Client: The target is a YlbF family regulator from Oceanidesulfovibrio.

Target sequence: MPRSNALKTLLEDAARSVRDHETAARVALERGEKSAYLSALVAKCELLEDLPDQIDALPEEDALPGLGRAREAALSMSRRASQALSLESPFFMANLLYPEHYEEGQQNELEVLIDELFS

Starting minibinder: MSKKLVKIIDEFFDKVAFSGGPLREKYVKKFEKLYKKYPENKFIRKGYKYFLKFVDYLEKLDDKK

The two are predicted to dock like this:
Amino acid sequence: MPRSNALKTLLEDAARSVRDHETAARVALERGEKSAYLSALVAKCELLEDLPDQIDALPEEDALPGLGRAREAALSMSRRASQALSLESPFFMANLLYPEHYEEGQQNELEVLIDELFS
Amino acid sequence: MSKKLVKIIDEFFDKVAFSGGPLREKYVKKFEKLYKKYPENKFIRKGYKYFLKFVDYLEKLDDKK
């Protein structure tokens, strides 16, 4: 039976939610629904803004190697999400986790982090 | 990084996405002019690169109809 890991579960749930919001944004874009498109991008950014606090709320018994790296990475993503929201920029919101060389089918920054911590 | 520049770039994305196909060519040319005017600006260079990928995606969507 695989061992439960609260940090891993938290990060995997966040990554899934990011992808769900991005799918909602893509569907809205395909339907020409501008308000829904923006709302999905804002939801993604607000999720990432909250991630460091969610990590800090984990029980102390779940303090594992890599917690510090996870928190540092989450703070970086949160700062970029806050910047995108402050600028009111769908461009920054959409591309937040994706470098210039990203190709469809590759992992985003949060998914890469999860693999680095738990592979 | 200027808030005005960010809003200009976001307008390019908005217009090609939500204003219909006839305006797409106009805004592709507008962004190309911006890129050529400021070739050393890394933000504009990155924005233009993402913009071209976005336009390509939109054209593929139109081809499915």

Consultant: All the structures and outcomes we discuss are computed predictions, not laboratory measurements.

Client: What does F18L do to the binder?

Consultant: Predicted binding is much weaker. In the binder's first helix, F18 rests against target L29, G32, K34 and Y37, whereas leucine finds no lasting contact. Being hydrophobic is apparently not enough here without the ring's reach and broad face.

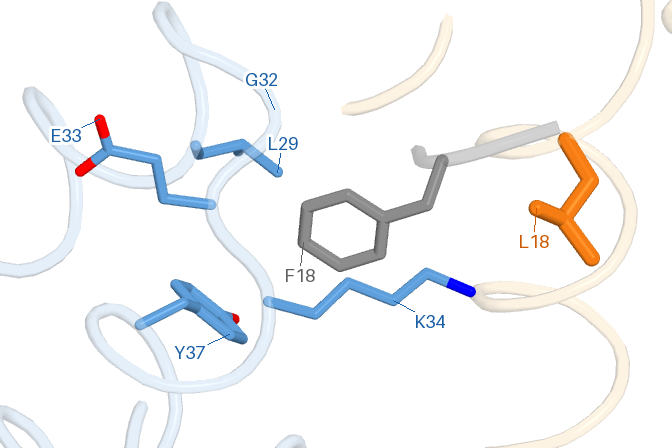
F18L beside target L29, G32, K34 and Y37, with the old side chain gray, the new one orange and target residues blue. Each close-up shows one of several predicted models, with close polar atoms joined by dashes; the discussion ignores those that don't recur across predictions.

Client: How about D10Y+D14G+K53L?

Consultant: This design ranks far lower, with no reliable placement on the target. In the parent sequence, D10 hydrogen-bonds to target S89 and the F91 backbone, D14 forms a salt bridge with target K34, and K53 bonds to the backbone of target Y102. All three side chains change together, so none can be singled out.

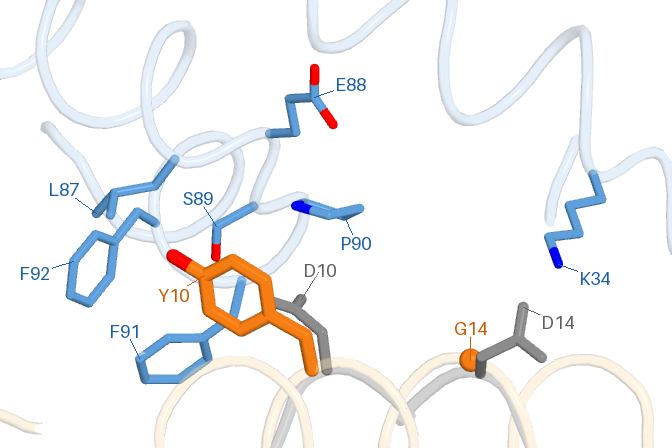
D10Y and D14G overlaid on the parent's pose, near target K34, S89, P90 and F91.

Client: And D14S alone?

Consultant: Predicted binding is reduced. Serine still hydrogen-bonds to target K34, but the salt bridge is gone. A small, neutral side chain probably offers too little to replace that charge pairing.

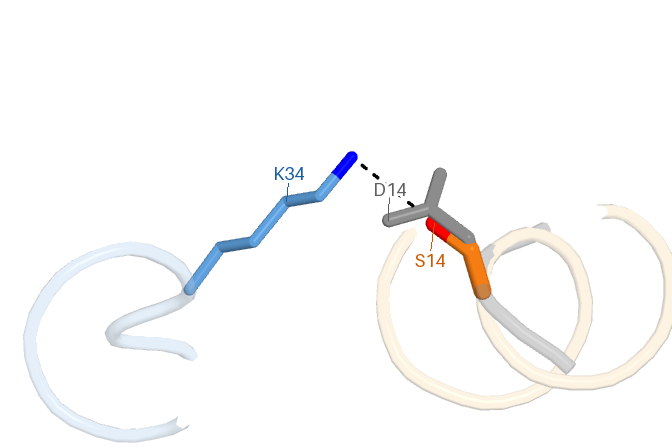
D14S next to target K34.

Client: What happens with K7Y+F13Y+K49N?

Consultant: Predicted binding is essentially unchanged, so the parent sequence stays. Position 7 has no stable contact either way, and Y13 lies against target F91 as phenylalanine does. In the third helix, N49 gives up a salt bridge and only grazes target E100. That bridge may be dispensable, or offset by gains elsewhere, such as binder L58 meeting target L29.

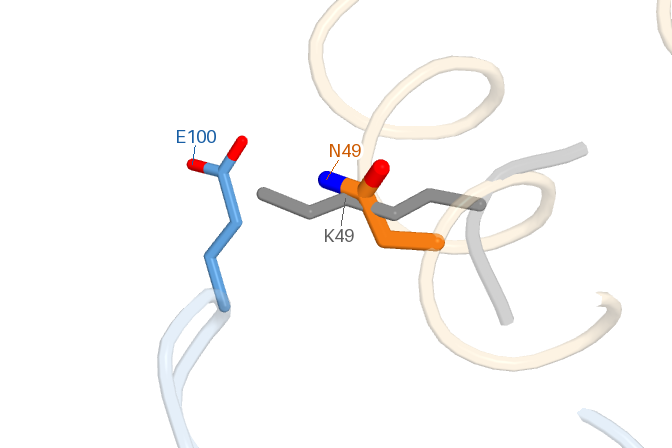
K49N next to target E100.

Client: What about F18M+F43Y+Y50Q?

Consultant: It ranks far worse, and its bound arrangement is uncertain. Besides removing the F18 ring, it alters F43, which covers target F91 and F92, and Y50, which lies against target F91, N95 and E100 and bonds to the target backbone from Y98 to E100. Disturbing three aromatic contacts at once is plausibly too much.

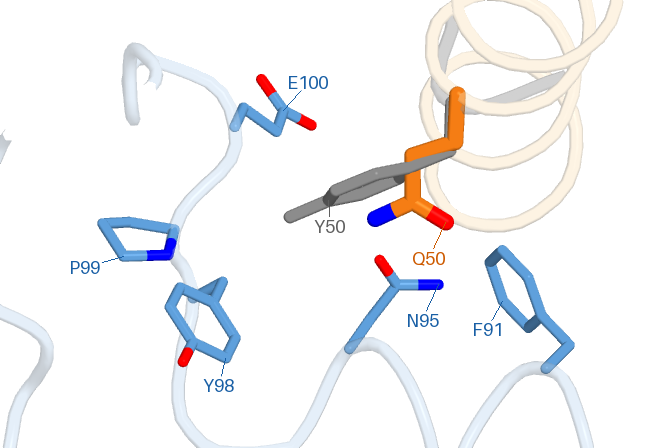
Y50Q overlaid on the parent's pose, near target F91, N95 and Y98 to E100.

Client: How does F13W+F18Y+G47H fare?

Consultant: Predicted binding is greatly reduced. W13 adds contact with target A94, and H47 reaches target F91 and F92, but binder D10 and F43 lose their packing on target F91. Y18 keeps target L29 and K34 while losing G32 and Y37. The larger side chains may crowd out existing contacts, though their separate effects are unknown.

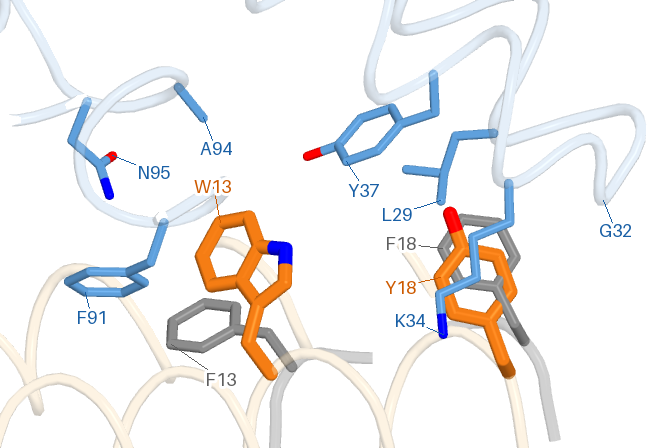
F18Y and F13W with target L29, K34, Y37, F91 and A94.

Client: And G47A?

Consultant: Predicted binding is improved, and this becomes the parent sequence. Glycine in the third helix hardly reaches target F91, while alanine's methyl group sits against it. It likely fills a small gap, and alanine also generally favors a helix more than glycine does.

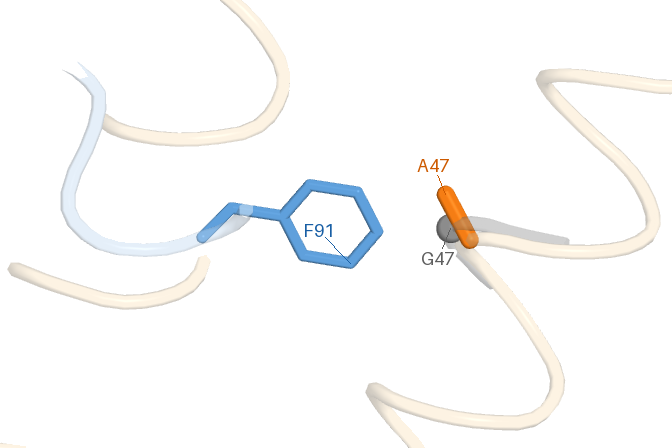
G47A beside target F91.

Client: What does V6R+D10E+F18N do?

Consultant: It ranks far lower, with no dependable binding position. In the parent sequence, V6 touches target F92, so arginine brings charge to a hydrophobic contact. Glutamate lengthens the acid that bonds to target S89, and asparagine removes the ring beside target Y37. Any of these could contribute.

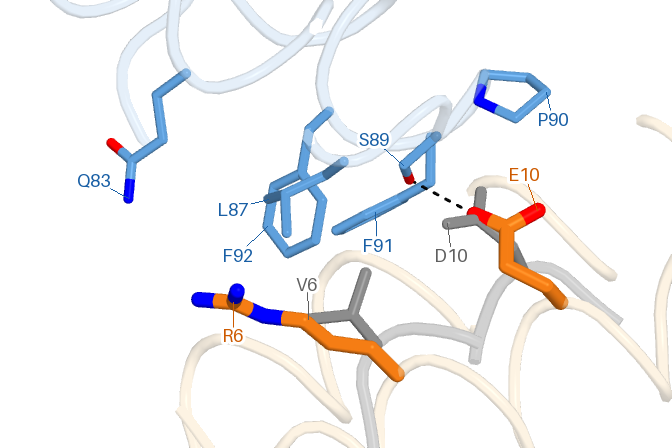
D10E and V6R with target L87, S89, P90, F91 and F92.

Client: How about K42P+Y50F+L61V?

Consultant: Predicted binding is stronger, and all three mutations join G47A in the parent sequence. F50 loses tyrosine's hydrogen bonds but lies against target N95, Y98, P99 and E100. P42, like the lysine it replaces, has no persistent target contact, and V61 keeps leucine's contact with target E30. Nearby, binder R45 gains a salt bridge to target E100 and binder K46 bonds to the backbone of target Y98, while binder K53 loses a backbone bond to target E100. The fit along this target loop may be better overall, but no single mutation can take the credit.

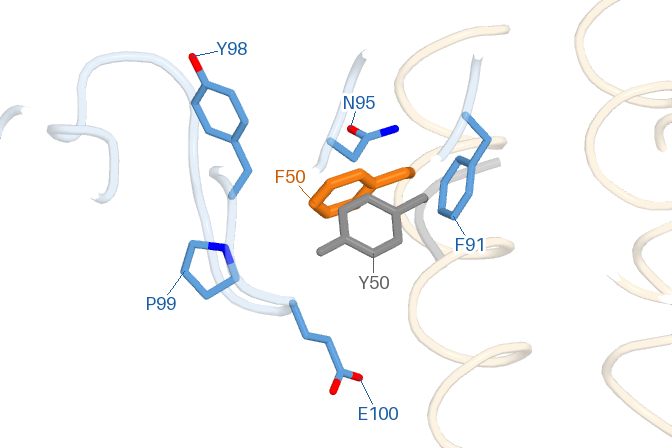
Y50F among target F91, N95, Y98, P99 and E100.

Client: What about M1L?

Consultant: It is predicted to be harmless, but is not kept. Either hydrophobic side chain at the binder's tip touches target F92.

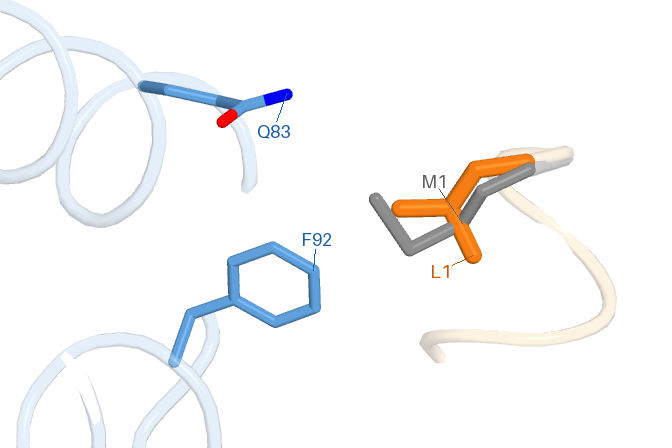
M1L near target Q83 and F92.

Client: And F43M+K46H+K49R?

Consultant: This ranks about level with the parent sequence, which stays. M43 holds target F92 but loses F91, and H46 preserves the bond to the backbone of target Y98. R49, where lysine only skims the loop, bonds to the backbone of target E100 and pairs with target E103. The gains and the loss may cancel, or each may matter little.

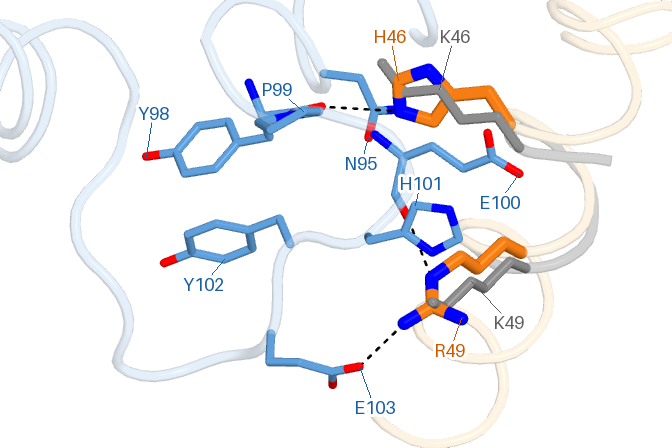
K46H and K49R along target Y98 to E103.

Client: What happens with Y57L?

Consultant: Predicted binding is about the same, and the mutation is not carried forward. Y57 lies against target R26, L29 and E30 and hydrogen-bonds to that glutamate. Leucine retains only target R26, which suggests that the other contacts add little.

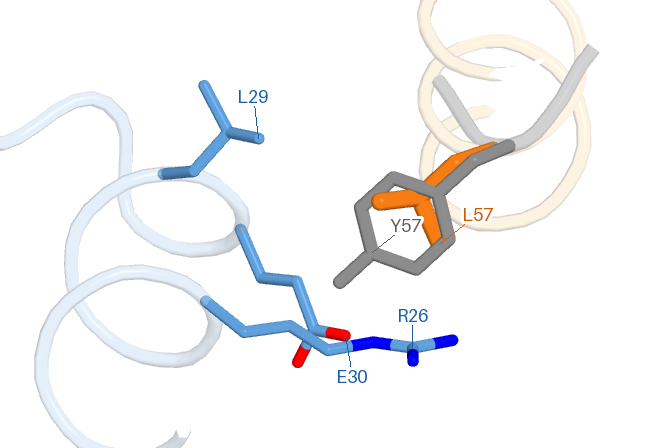
Y57L facing target R26, L29 and E30.

Client: How does M1L+F50H+Y57L compare?

Consultant: It ranks worse. L1 and L57 make the same contacts as in their harmless single designs, which points to F50H. Histidine touches target F91 in place of N95, Y98, P99 and E100, so the smaller, more polar ring seems a poorer match for that surface.

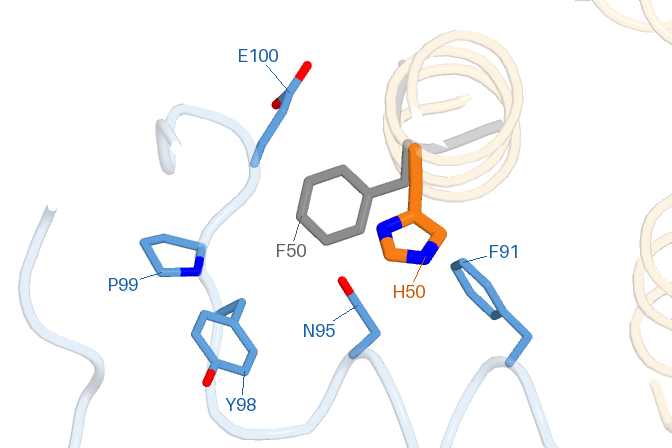
F50H with target F91, N95, Y98, P99 and E100.

Client: What about D14N+F18E+L58M?

Consultant: Predicted binding is weaker. N14 loses the salt bridge and scarcely meets target K34. E18 forms its own bridge to that lysine but gives up target L29, G32 and Y37, while M58 keeps leucine's contact with target L29. The relocated charge pair apparently cannot make up for the lost packing.

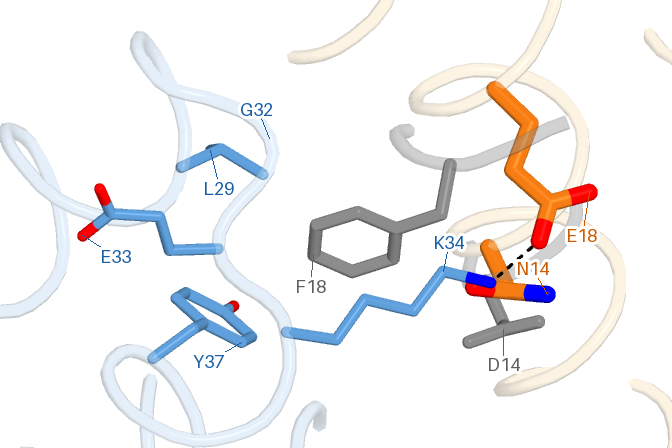
F18E and D14N near target L29, G32, K34 and Y37.

Client: And K3L+D14I+K49R?

Consultant: Predicted binding is roughly unchanged, so the parent sequence stands. L3 loosens the contact with target L87, I14 trades the salt bridge for packing against target K34, and R49 engages target E100 through E103. Unlike serine, isoleucine may be large enough to compensate by touching the lysine's hydrocarbon stem, or arginine may cover the loss.

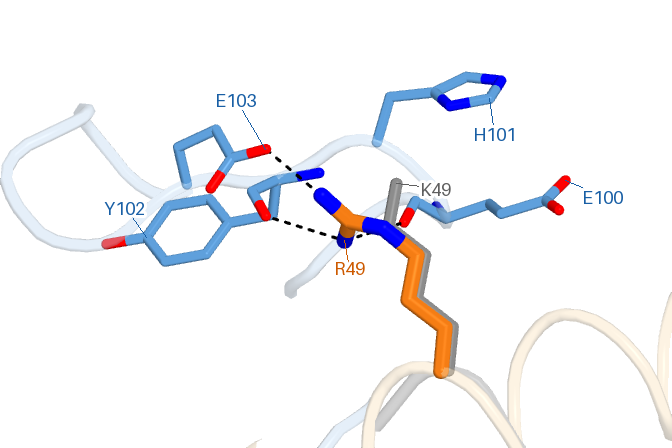
K49R beside target E100, H101, Y102 and E103.

Client: What does D10A+F43Y+A47L do?

Consultant: It ranks far worse, and the binder shifts on the target. A10 touches target F91 and F92 but cannot make aspartate's hydrogen bonds. Binder D14 takes those over, abandoning target K34. Y43 moves from the target's phenylalanine pair to E100, and L47 only brushes target F91. Losing the acid or overfilling position 47 could each drive the shift.

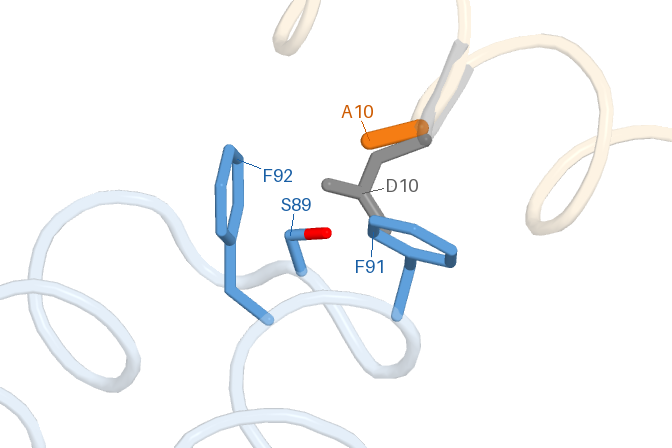
D10A near target S89, F91 and F92, with the old binder overlaid on the new pose.

Client: How about R45W?

Consultant: It is predicted to be harmful. Tryptophan hydrogen-bonds to target E100 but cannot form arginine's salt bridge, and binder F50 loses contact with target Y98. A flexible, positive side chain seems better suited to this acidic loop.

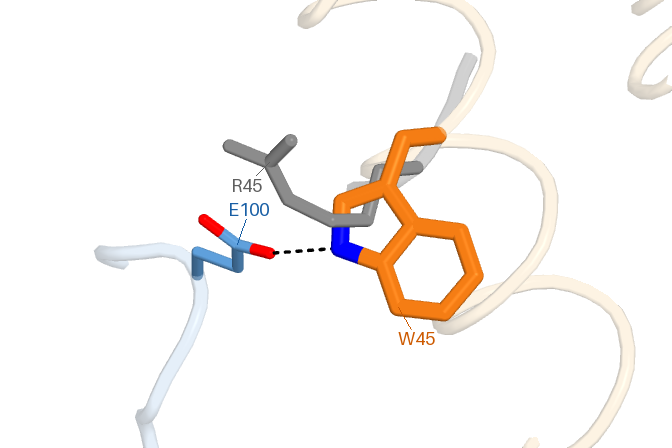
R45W next to target E100.

Client: Which design comes out best overall?

Consultant: The one carrying K42P+G47A+Y50F+L61V. It ranks far higher than the start, and its interface is predicted with confidence.

Its sequence is: MSKKLVKIIDEFFDKVAFSGGPLREKYVKKFEKLYKKYPENPFIRKAYKFFLKFVDYLEKVDDKK

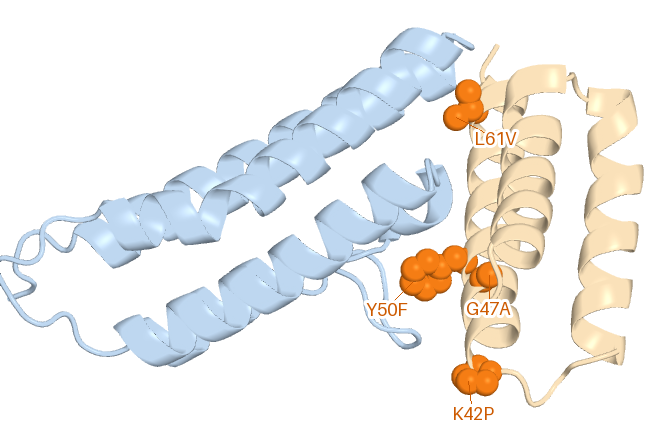
The final complex, with the target pale blue, the binder pale orange and side chains changed from the start as orange spheres.

Client: So what does this target want from a binder?

Consultant: The predictions favor close hydrophobic cover for target F91 and F92, supplied by binder V6, I9, F13, F43 and a small alanine at 47. They also favor phenylalanine at 18, against target L29, G32, K34 and Y37, and a phenylalanine or tyrosine ring at 50, beside target N95 and the following loop.

Among polar contacts, they favor arginine at 45 facing target E100, and aspartate over serine at 14 facing target K34. Aspartate at 10, bonded to target S89 and the F91 backbone, also looks important, although it only changes alongside other mutations. Binder positions 1, 49 and 57 appear more tolerant.

The predictions argue against replacing F18 or D10, putting histidine or glutamine at 50, or adding bulk beyond alanine at 47, though much of that evidence comes from combined mutations.